# Reworking a nanobody against an EssD-like domain

The target is the type VII secretion system protein EssD-like domain-containing protein from Acrocarpospora pleiomorpha.

Target sequence: MYCNKQIPDDEEAAKYIKPPGWPKKNKLIGSQYEFARCHLIARQLGGAGKRDAGRDNLVTCYQKPVNNEYMKEIENDIRAAVEDGQNIGYTVIPEYDSDQSDKPDRIRMIAISGENDGLHVNACFLNQPVVQTNYGQNC

Starting nanobody, numbered sequentially along the chain: QVQLVESGGGLVQSGDSLRLSCTASGRTDRIYYMGWYRQAPGKRRELVADISIDGSTKYADSVKGRFTISRDNTKDTVYLQMNSLKPEDTAVYYCNARNERGFISYWGKGTQVTVSS

Co-folded model of the target and the binder:
């Protein structure tokens, strides 16, 4: 039984998990798949922080622009801050408009440097396959 | 990442002036707002002055007419000219930089300003 890392033998890497709302066929739209697996993470980065992993740590997101642009941009900023020596508390929070939507309607990313100097992120964006000109701290 | 380095703090007497500077380095292309916040012992951090990349400013009521914020976009530097300082201006002054939508911000370590009577 795997407790925190998704290293099942030949059956499961994270790429084989189908989170709620995963499509029967994940179609290509141009050069990119329509959906991606987005990790839900509450962890400390930098120092001796440990990554959480597991089946419940994945949700269905649109690949473009949610995963590959909005989330990726913020993840790059967090990575750069950690490489510069900051200790970052980092959380990804799915938000749902109705009681039991299969995939999140919004994604919130929160990152805070441990000494309260340096990087702070509080971003919210819709889980939609369209460009969002109004995403920010509130959505 | 962006790093902010403040300078210009110190110990002065009531009525004196100080000029604070804060320089941003790193990936500064997304910085839209730069500003100053302060925190006195036992109090919350509060806005002092803020300036956008196009020069629009905002000031706390307690400093209007005494403090002036300015910005040199070619140096990614913000300045706070503090005139007619009062003991109640004593605080750690923090530089802050934010993107246009405000969801990514960066903080400096702060510089101490102490105004004696």
């Amino acid at each position: 039984m795997y407790c925190n890392k998704q290293i099942p033998d030949d059956e499961e890497a994270a790429k084989y998990i189908k989170p709620p709302g995963w499509p029967k066929k994940n179609k290509l739209i141009g050069s990119q798949y329509e959906f991606a697996r987005c990790h839900l993470i509450a962890r400390q980065l930098g120092g001796a922080g440990k990554r959480d992993a597991g089946r419940d740590n994945l949700v269905t997101c649109y690949q473009k622009p949610v995963n590959n642009e909005y989330m990726k941009e913020i993840e790059n900023d967090i990575r750069a801050a950690v490489e510069d020596g900051q200790n970052i508390g980092y959380t990804v929070i799915p938000e749902y408009d109705s009681d039991q939507s299969d995939k999140p309607d919004r994604i919130r990313m929160i990152a805070i440097s441990g000494e309260n100097d340096g990087l702070h992120v509080n971003a919210c964006f819709l889980n939609q396959p369209v460009v969002q000109t109004n995403y920010g701290q509130n959505c | 990442q962006v790093q902010l380095v403040e300078s210009g703090g110190g110990l002065v007497q009531s009525g004196d002036s100080l000029r604070l500077s804060c320089t941003a380095s790193g990936r500064t292309d997304r910085i839209y707002y730069m500003g100053w916040y302060r925190q006195a012992p036992g109090k919350r951090r509060e806005l002092v002055a803020d300036i956008s990349i196009d020069g629009s400013t905002k000031y706390a009521d307690s400093v209007k007419g005494r403090f002036t914020i300015s910005r040199d976009n070619t140096k990614d530097t913000v300045y706070l000219q503090m005139n007619s300082l009062k003991p109640e201006d004593t605080a750690v002054y923090y530089c802050n930089a934010r993107n246009e939508r405000g969801f990514i911000s960066y903080w400096g370590k702060g510089t101490q300003v102490t105004v004696s009577s």

Every structure and binding effect described here is inferred by computation rather than observed.

## 1. R30G + F103H + Y106I

The predicted outcome for R30G + F103H + Y106I is a loss of affinity. In the binder's CDR1, glycine gives up Arg30's salt bridges to the target's Glu73 and Asp77. In CDR3, His103 keeps the backbone hydrogen bond to target Asn122 but leaves Ile74 and touches Gln137, while Ile106 stays against target Leu119. Lost charge pairing or lost hydrophobic contact could be responsible. The starting design remains the incumbent, the best so far.

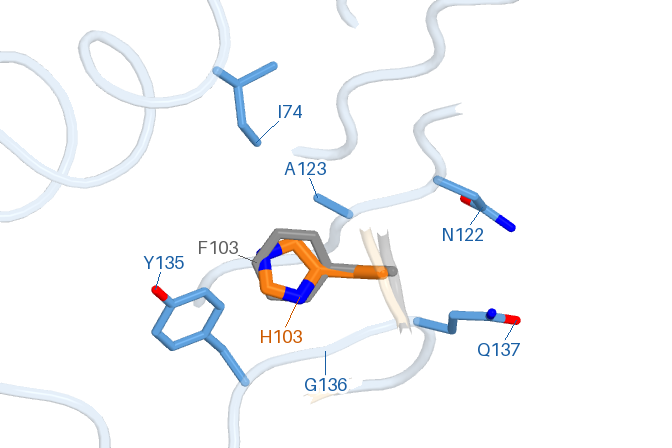
F103H near target Ile74, Asn122 and Tyr135, with the old side chain gray, the new one orange and target residues blue. These views use one predicted model apiece and draw its polar contacts as dashes; the text follows the consensus of the predictions, so the two can differ.

## 2. R101G + S105G + Y106L

The R101G + S105G + Y106L mutant is predicted to bind far less tightly than the incumbent, with no reliable placement on the target. In the incumbent's CDR3, Arg101 hydrogen-bonds to the backbone of target Thr133 and Tyr135, Ser105 pairs backbones with target His120, and Tyr106 rests against Leu119. The glycines may loosen the loop, but no single replacement can be blamed.

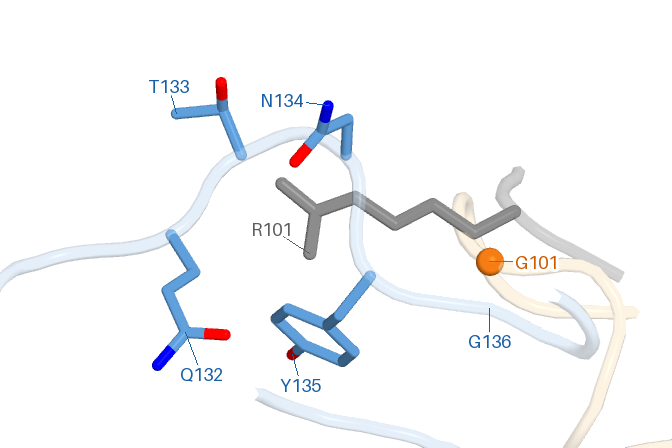
R101G beside target Thr133 and Tyr135.

## 3. R30Y + F103L

R30Y + F103L is a large predicted setback, again without a dependable model of the complex. Tyrosine cannot reproduce Arg30's salt bridges, and leucine is smaller than the Phe103 ring that lies among target Ile74, Ala123, Tyr135 and Gly136. Either loss could matter.

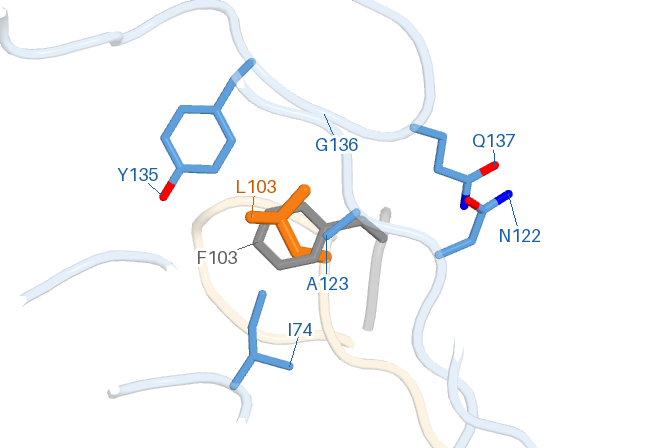
F103L among target Ile74, Ala123 and Tyr135.

## 4. S105G + Y106F

S105G + Y106F appears to impair predicted binding. Gly105 still pairs with the backbone of target His120, and Phe106 still touches Leu119, though the binder's Arg101 loses hold of target Thr133. The local contacts explain little; extra flexibility from glycine or the missing tyrosine hydroxyl might contribute.

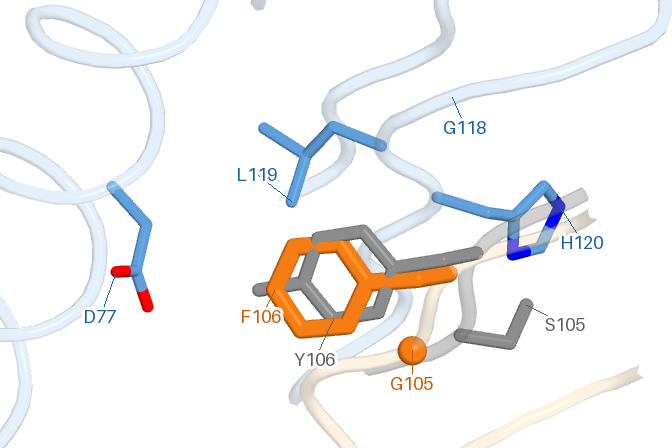
S105G + Y106F next to target Leu119 and His120.

## 5. F103W

The next replacement is F103W, and the computed outcome is an improvement. Trp103 keeps the contacts with target Ala123 and Asn122, trades Ile74 and Tyr135 for Tyr70 and Phe125, and adds a hydrogen bond to the Gly136 backbone. The larger ring probably spans the space between the target's helix and strand better.

Its binder neighbors adjust: Arg101 moves from target Thr133 to Tyr70, and Ile104 from Val121 to Ile74 and Asp77. This mutant becomes the incumbent.

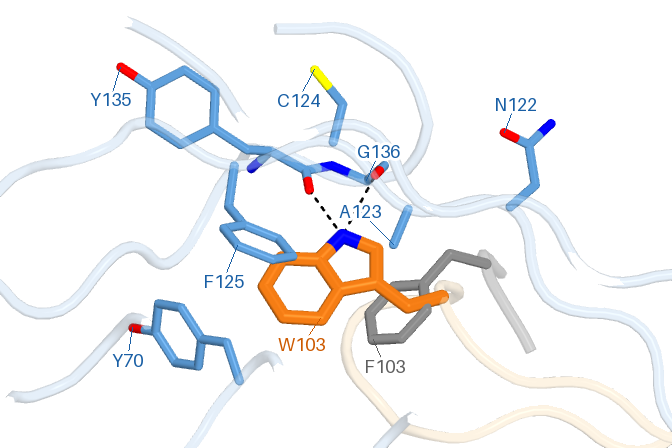
F103W among target Tyr70, Ala123, Phe125 and Gly136.

## 6. E100R

With E100R, binding is expected to stay about level with the incumbent. Glu100, in CDR3, has no lasting contact with the target, and arginine only grazes its Tyr135. The charge reversal probably matters little because neither side chain has a firm partner. It is not kept.

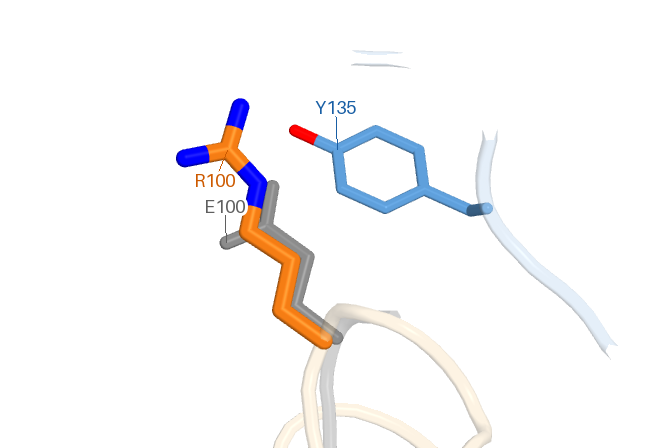
E100R near target Tyr135.

## 7. G102Y + S105N

For G102Y + S105N, the prediction is a large loss of affinity, with no trustworthy binding position. The incumbent's Gly102 and Ser105 both bond through their backbones, to target Gln137 and His120 respectively. A bulky ring at 102 may crowd the interface or prevent a bend that glycine allows, though asparagine could contribute too.

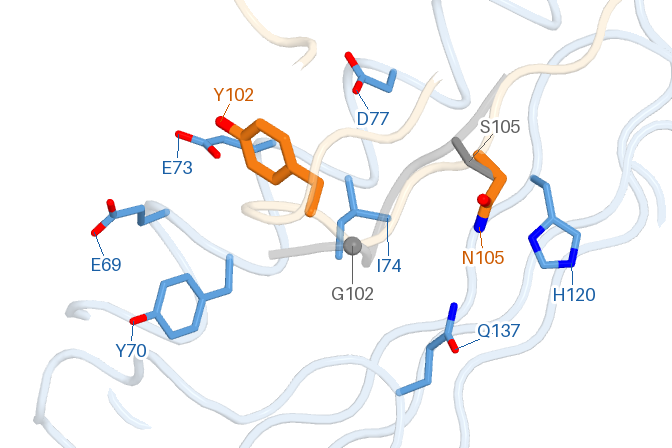
G102Y + S105N laid onto the earlier design's pose, with target residues including His120 and Gln137.

## 8. R27A

The R27A mutant is predicted to bind about as tightly as the incumbent. Neither arginine nor alanine at this CDR1 position holds on to the target, and the loss of contact between binder Trp107 and target Asp117 carries no evident cost. The incumbent stays.

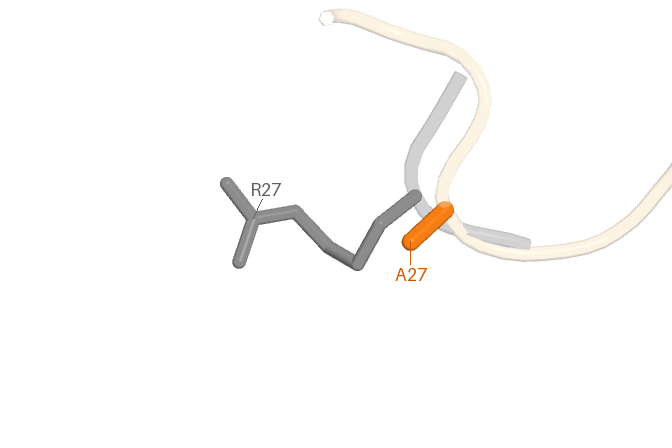
R27A, with no target residue close enough to be drawn.

## 9. R30G + G102Y

R30G + G102Y amounts to a major computed setback, and the binder finds no convincing position. Arg30 only brushes target Glu73 and Asp77 in this incumbent, so glycine there removes little direct contact. Suspicion falls on Tyr102, shared with mutant 7, although it has not been tested alone.

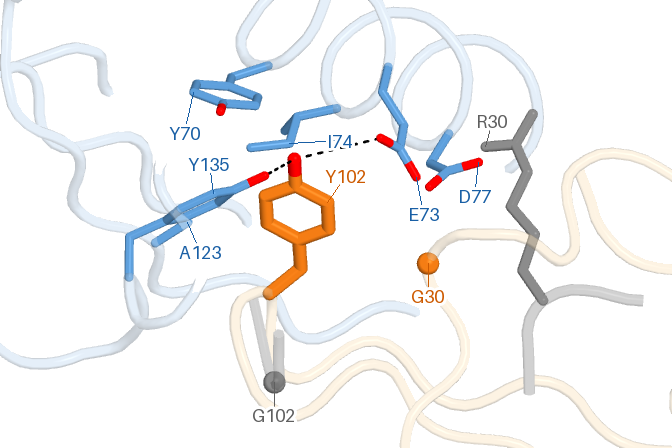
R30G + G102Y with target residues including Glu73, Asp77 and Tyr135.

## 10. Y106V

Y106V appears to have little effect on predicted binding. The shorter valine keeps Tyr106's contact with target Gly118 but no longer reaches Leu119, and the binder's framework residues Trp107 and Lys109 let go of target Asp117. An aromatic ring at 106 seems dispensable in this setting, but with no gain, tyrosine stays.

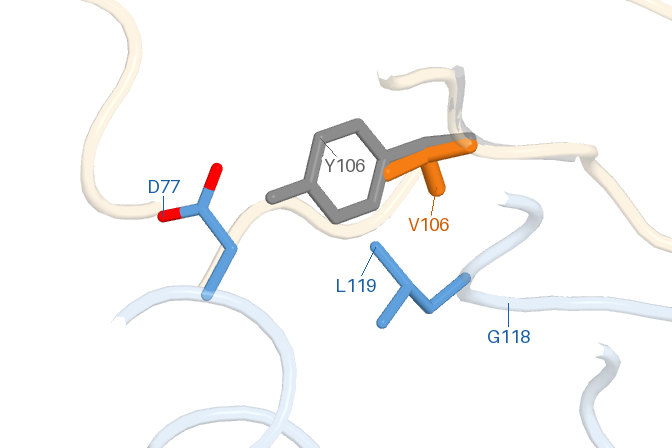
Y106V beside target Gly118 and Leu119.

## 11. R27A + I104T

The binder now receives R27A + I104T, and the modelled outcome is an improvement. Ala27 again makes no lasting contact. Ile104 had pressed a hydrocarbon side chain against target Ile74 and the charged Asp77; threonine hydrogen-bonds to Asp77 and touches Val121. Its hydroxyl and methyl groups plausibly suit this half-polar, half-greasy spot.

The binder's Asn99 also gains a hydrogen bond to target Glu73, and Trp103 reaches Ile74. Since R27A alone was neutral, I104T is the likely source of the gain. Both replacements enter the incumbent.

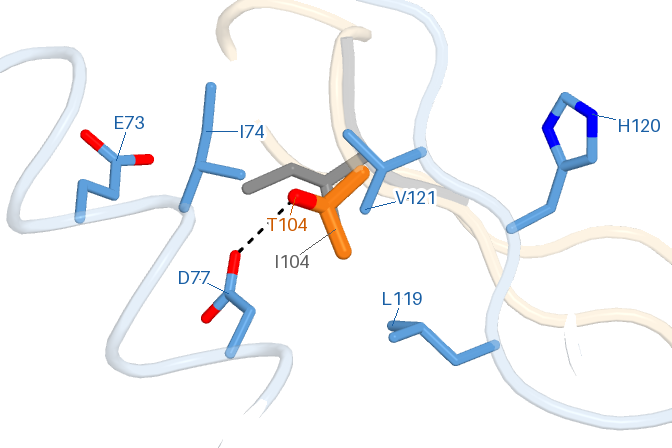
I104T near target Ile74, Asp77 and Val121.

## 12. Y106L

With Y106L, binding is expected to fall far below the incumbent's. Leucine keeps Tyr106's contact with target Leu119 and adds Gly118. The losses lie in the framework, where binder Gln1 leaves target Ala81 and Gln3 loses its hydrogen bond to Asp84. The binder may sit differently, but the contacts do not explain why leucine costs so much when valine was tolerated in the previous incumbent.

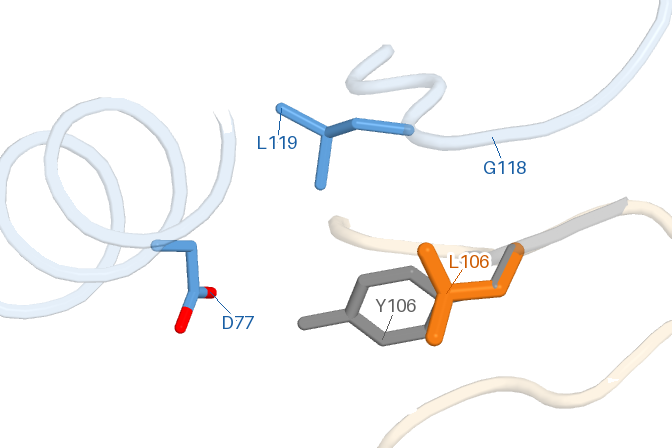
Y106L beside target Gly118 and Leu119.

## 13. R101A + W103Y

R101A + W103Y brings a large predicted loss of affinity. In this incumbent, Arg101 forms salt bridges with target Glu69 and Glu73 and leans on Tyr70; alanine merely skims Tyr135 and Gly136. Tyr103 adds hydrogen bonds to target Glu73 and Tyr135 but loses tryptophan's contacts with Tyr70 and Phe125.

The binder's Thr104 and Asn99 also lose their hydrogen bonds to target Asp77 and Glu73. The new bonds apparently cannot make up for this weaker hold on the helix, though the two replacements cannot be judged separately.

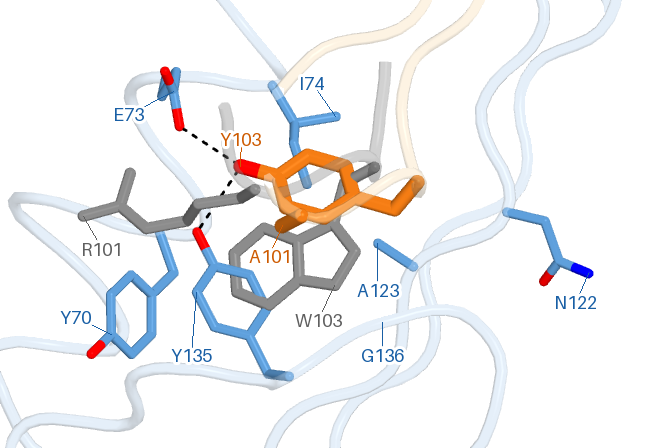
R101A + W103Y near target Tyr70, Glu73 and Tyr135.

## 14. S105R + Y106F

The S105R + Y106F complex is predicted to be less tight than the incumbent's. The backbone bond to target His120 and the contact with Leu119 both survive, while the binder's Arg30 loses a salt bridge to target Glu73. As in mutant 4, the replaced residues' contacts offer no explanation, and the decline could come from either position.

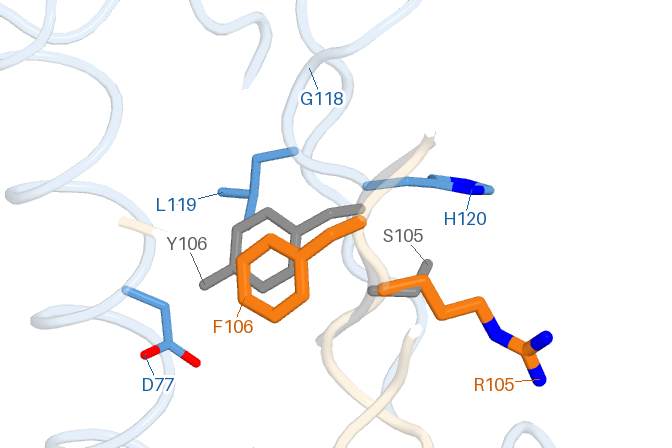
S105R + Y106F next to target Leu119 and His120.

## 15. R30K + R98A + E100R

R30K + R98A + E100R comes out as a predicted improvement. Arg30 had salt bridges to target Glu73 and Asp77, whereas Lys30 only grazes Glu73. Positions 98 and 100 in CDR3 have no lasting target contact before or after. Binder Asn99 also loses its bond to Glu73, and Trp103 its contact with Ile74.

The contacts do not account for the gain, which might reflect loop shape or charge distribution. E100R alone was neutral in an earlier incumbent, and no replacement can be singled out. All three are carried forward.

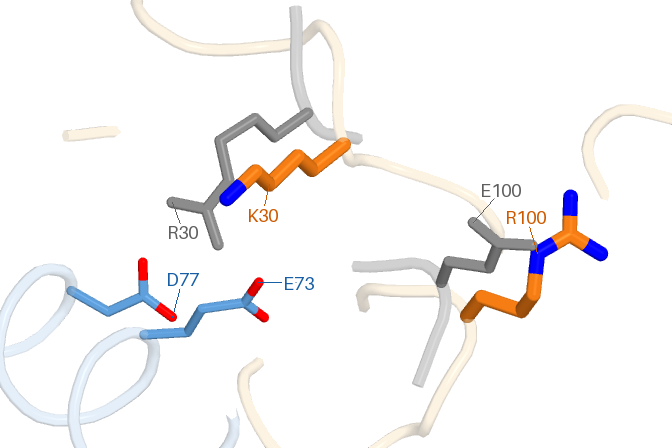
R30K + E100R, shown with target Glu73 and Asp77.

## 16. W103F + T104V + S105E

W103F + T104V + S105E appears to impair predicted binding severely, leaving no credible bound arrangement. Phenylalanine shrinks the ring that reached target Tyr70 and Phe125, and valine lacks the hydroxyl that bonded to Asp77. Glutamate adds negative charge near an acidic surface, at the position paired with target His120. Any of these could contribute, and the incumbent stays.

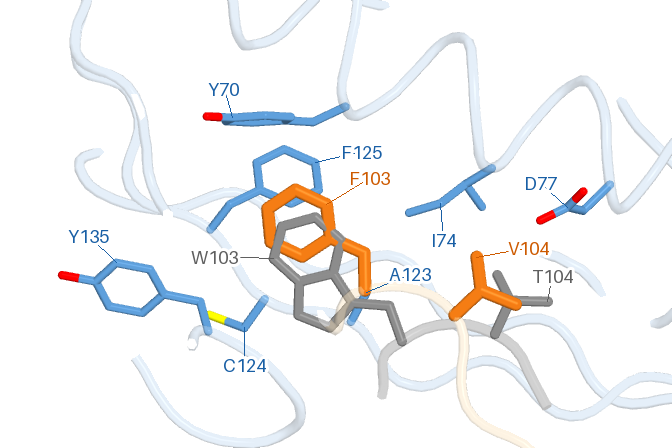
W103F + T104V near target Tyr70, Asp77 and Phe125.

## What this target wants from a binder

The best design overall is mutant 15, carrying R27A + R30K + R98A + E100R + F103W + I104T. It is predicted to bind far better than the start, with a confidently modelled interface.

Final sequence: QVQLVESGGGLVQSGDSLRLSCTASGATDKIYYMGWYRQAPGKRRELVADISIDGSTKYADSVKGRFTISRDNTKDTVYLQMNSLKPEDTAVYYCNAANRRGWTSYWGKGTQVTVSS

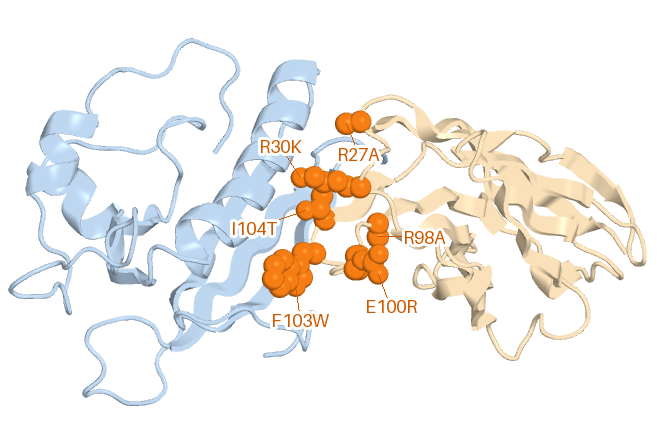
The final complex, with the target pale blue, the binder pale orange and side chains that differ from the start as orange spheres.

The predictions favor a binder that lies along the target's strand, with the backbones of binder residues 103, 105 and 107 bonded to target Asn122, His120 and Gly118. At binder position 103 they favor tryptophan, large enough to reach target Tyr70 and Phe125. At 104 they favor threonine, which offers a hydroxyl to Asp77 while touching Val121.

Arg101 complements the target's acidic Glu69 and Glu73, although its contribution is never isolated. The framework completes the interface, with binder Gln1 and Gln3 near target Asp84, and Trp107 and Lys109 at Asp117. Salt bridges from binder position 30 appear dispensable.

The predictions argue against leucine at 106, where tyrosine is the safer choice and valine is tolerated. Mutants that replace Arg101, Gly102 or Ser105, or put anything smaller than tryptophan at 103, all fare worse in the calculations, but always alongside other replacements, so those warnings are less certain.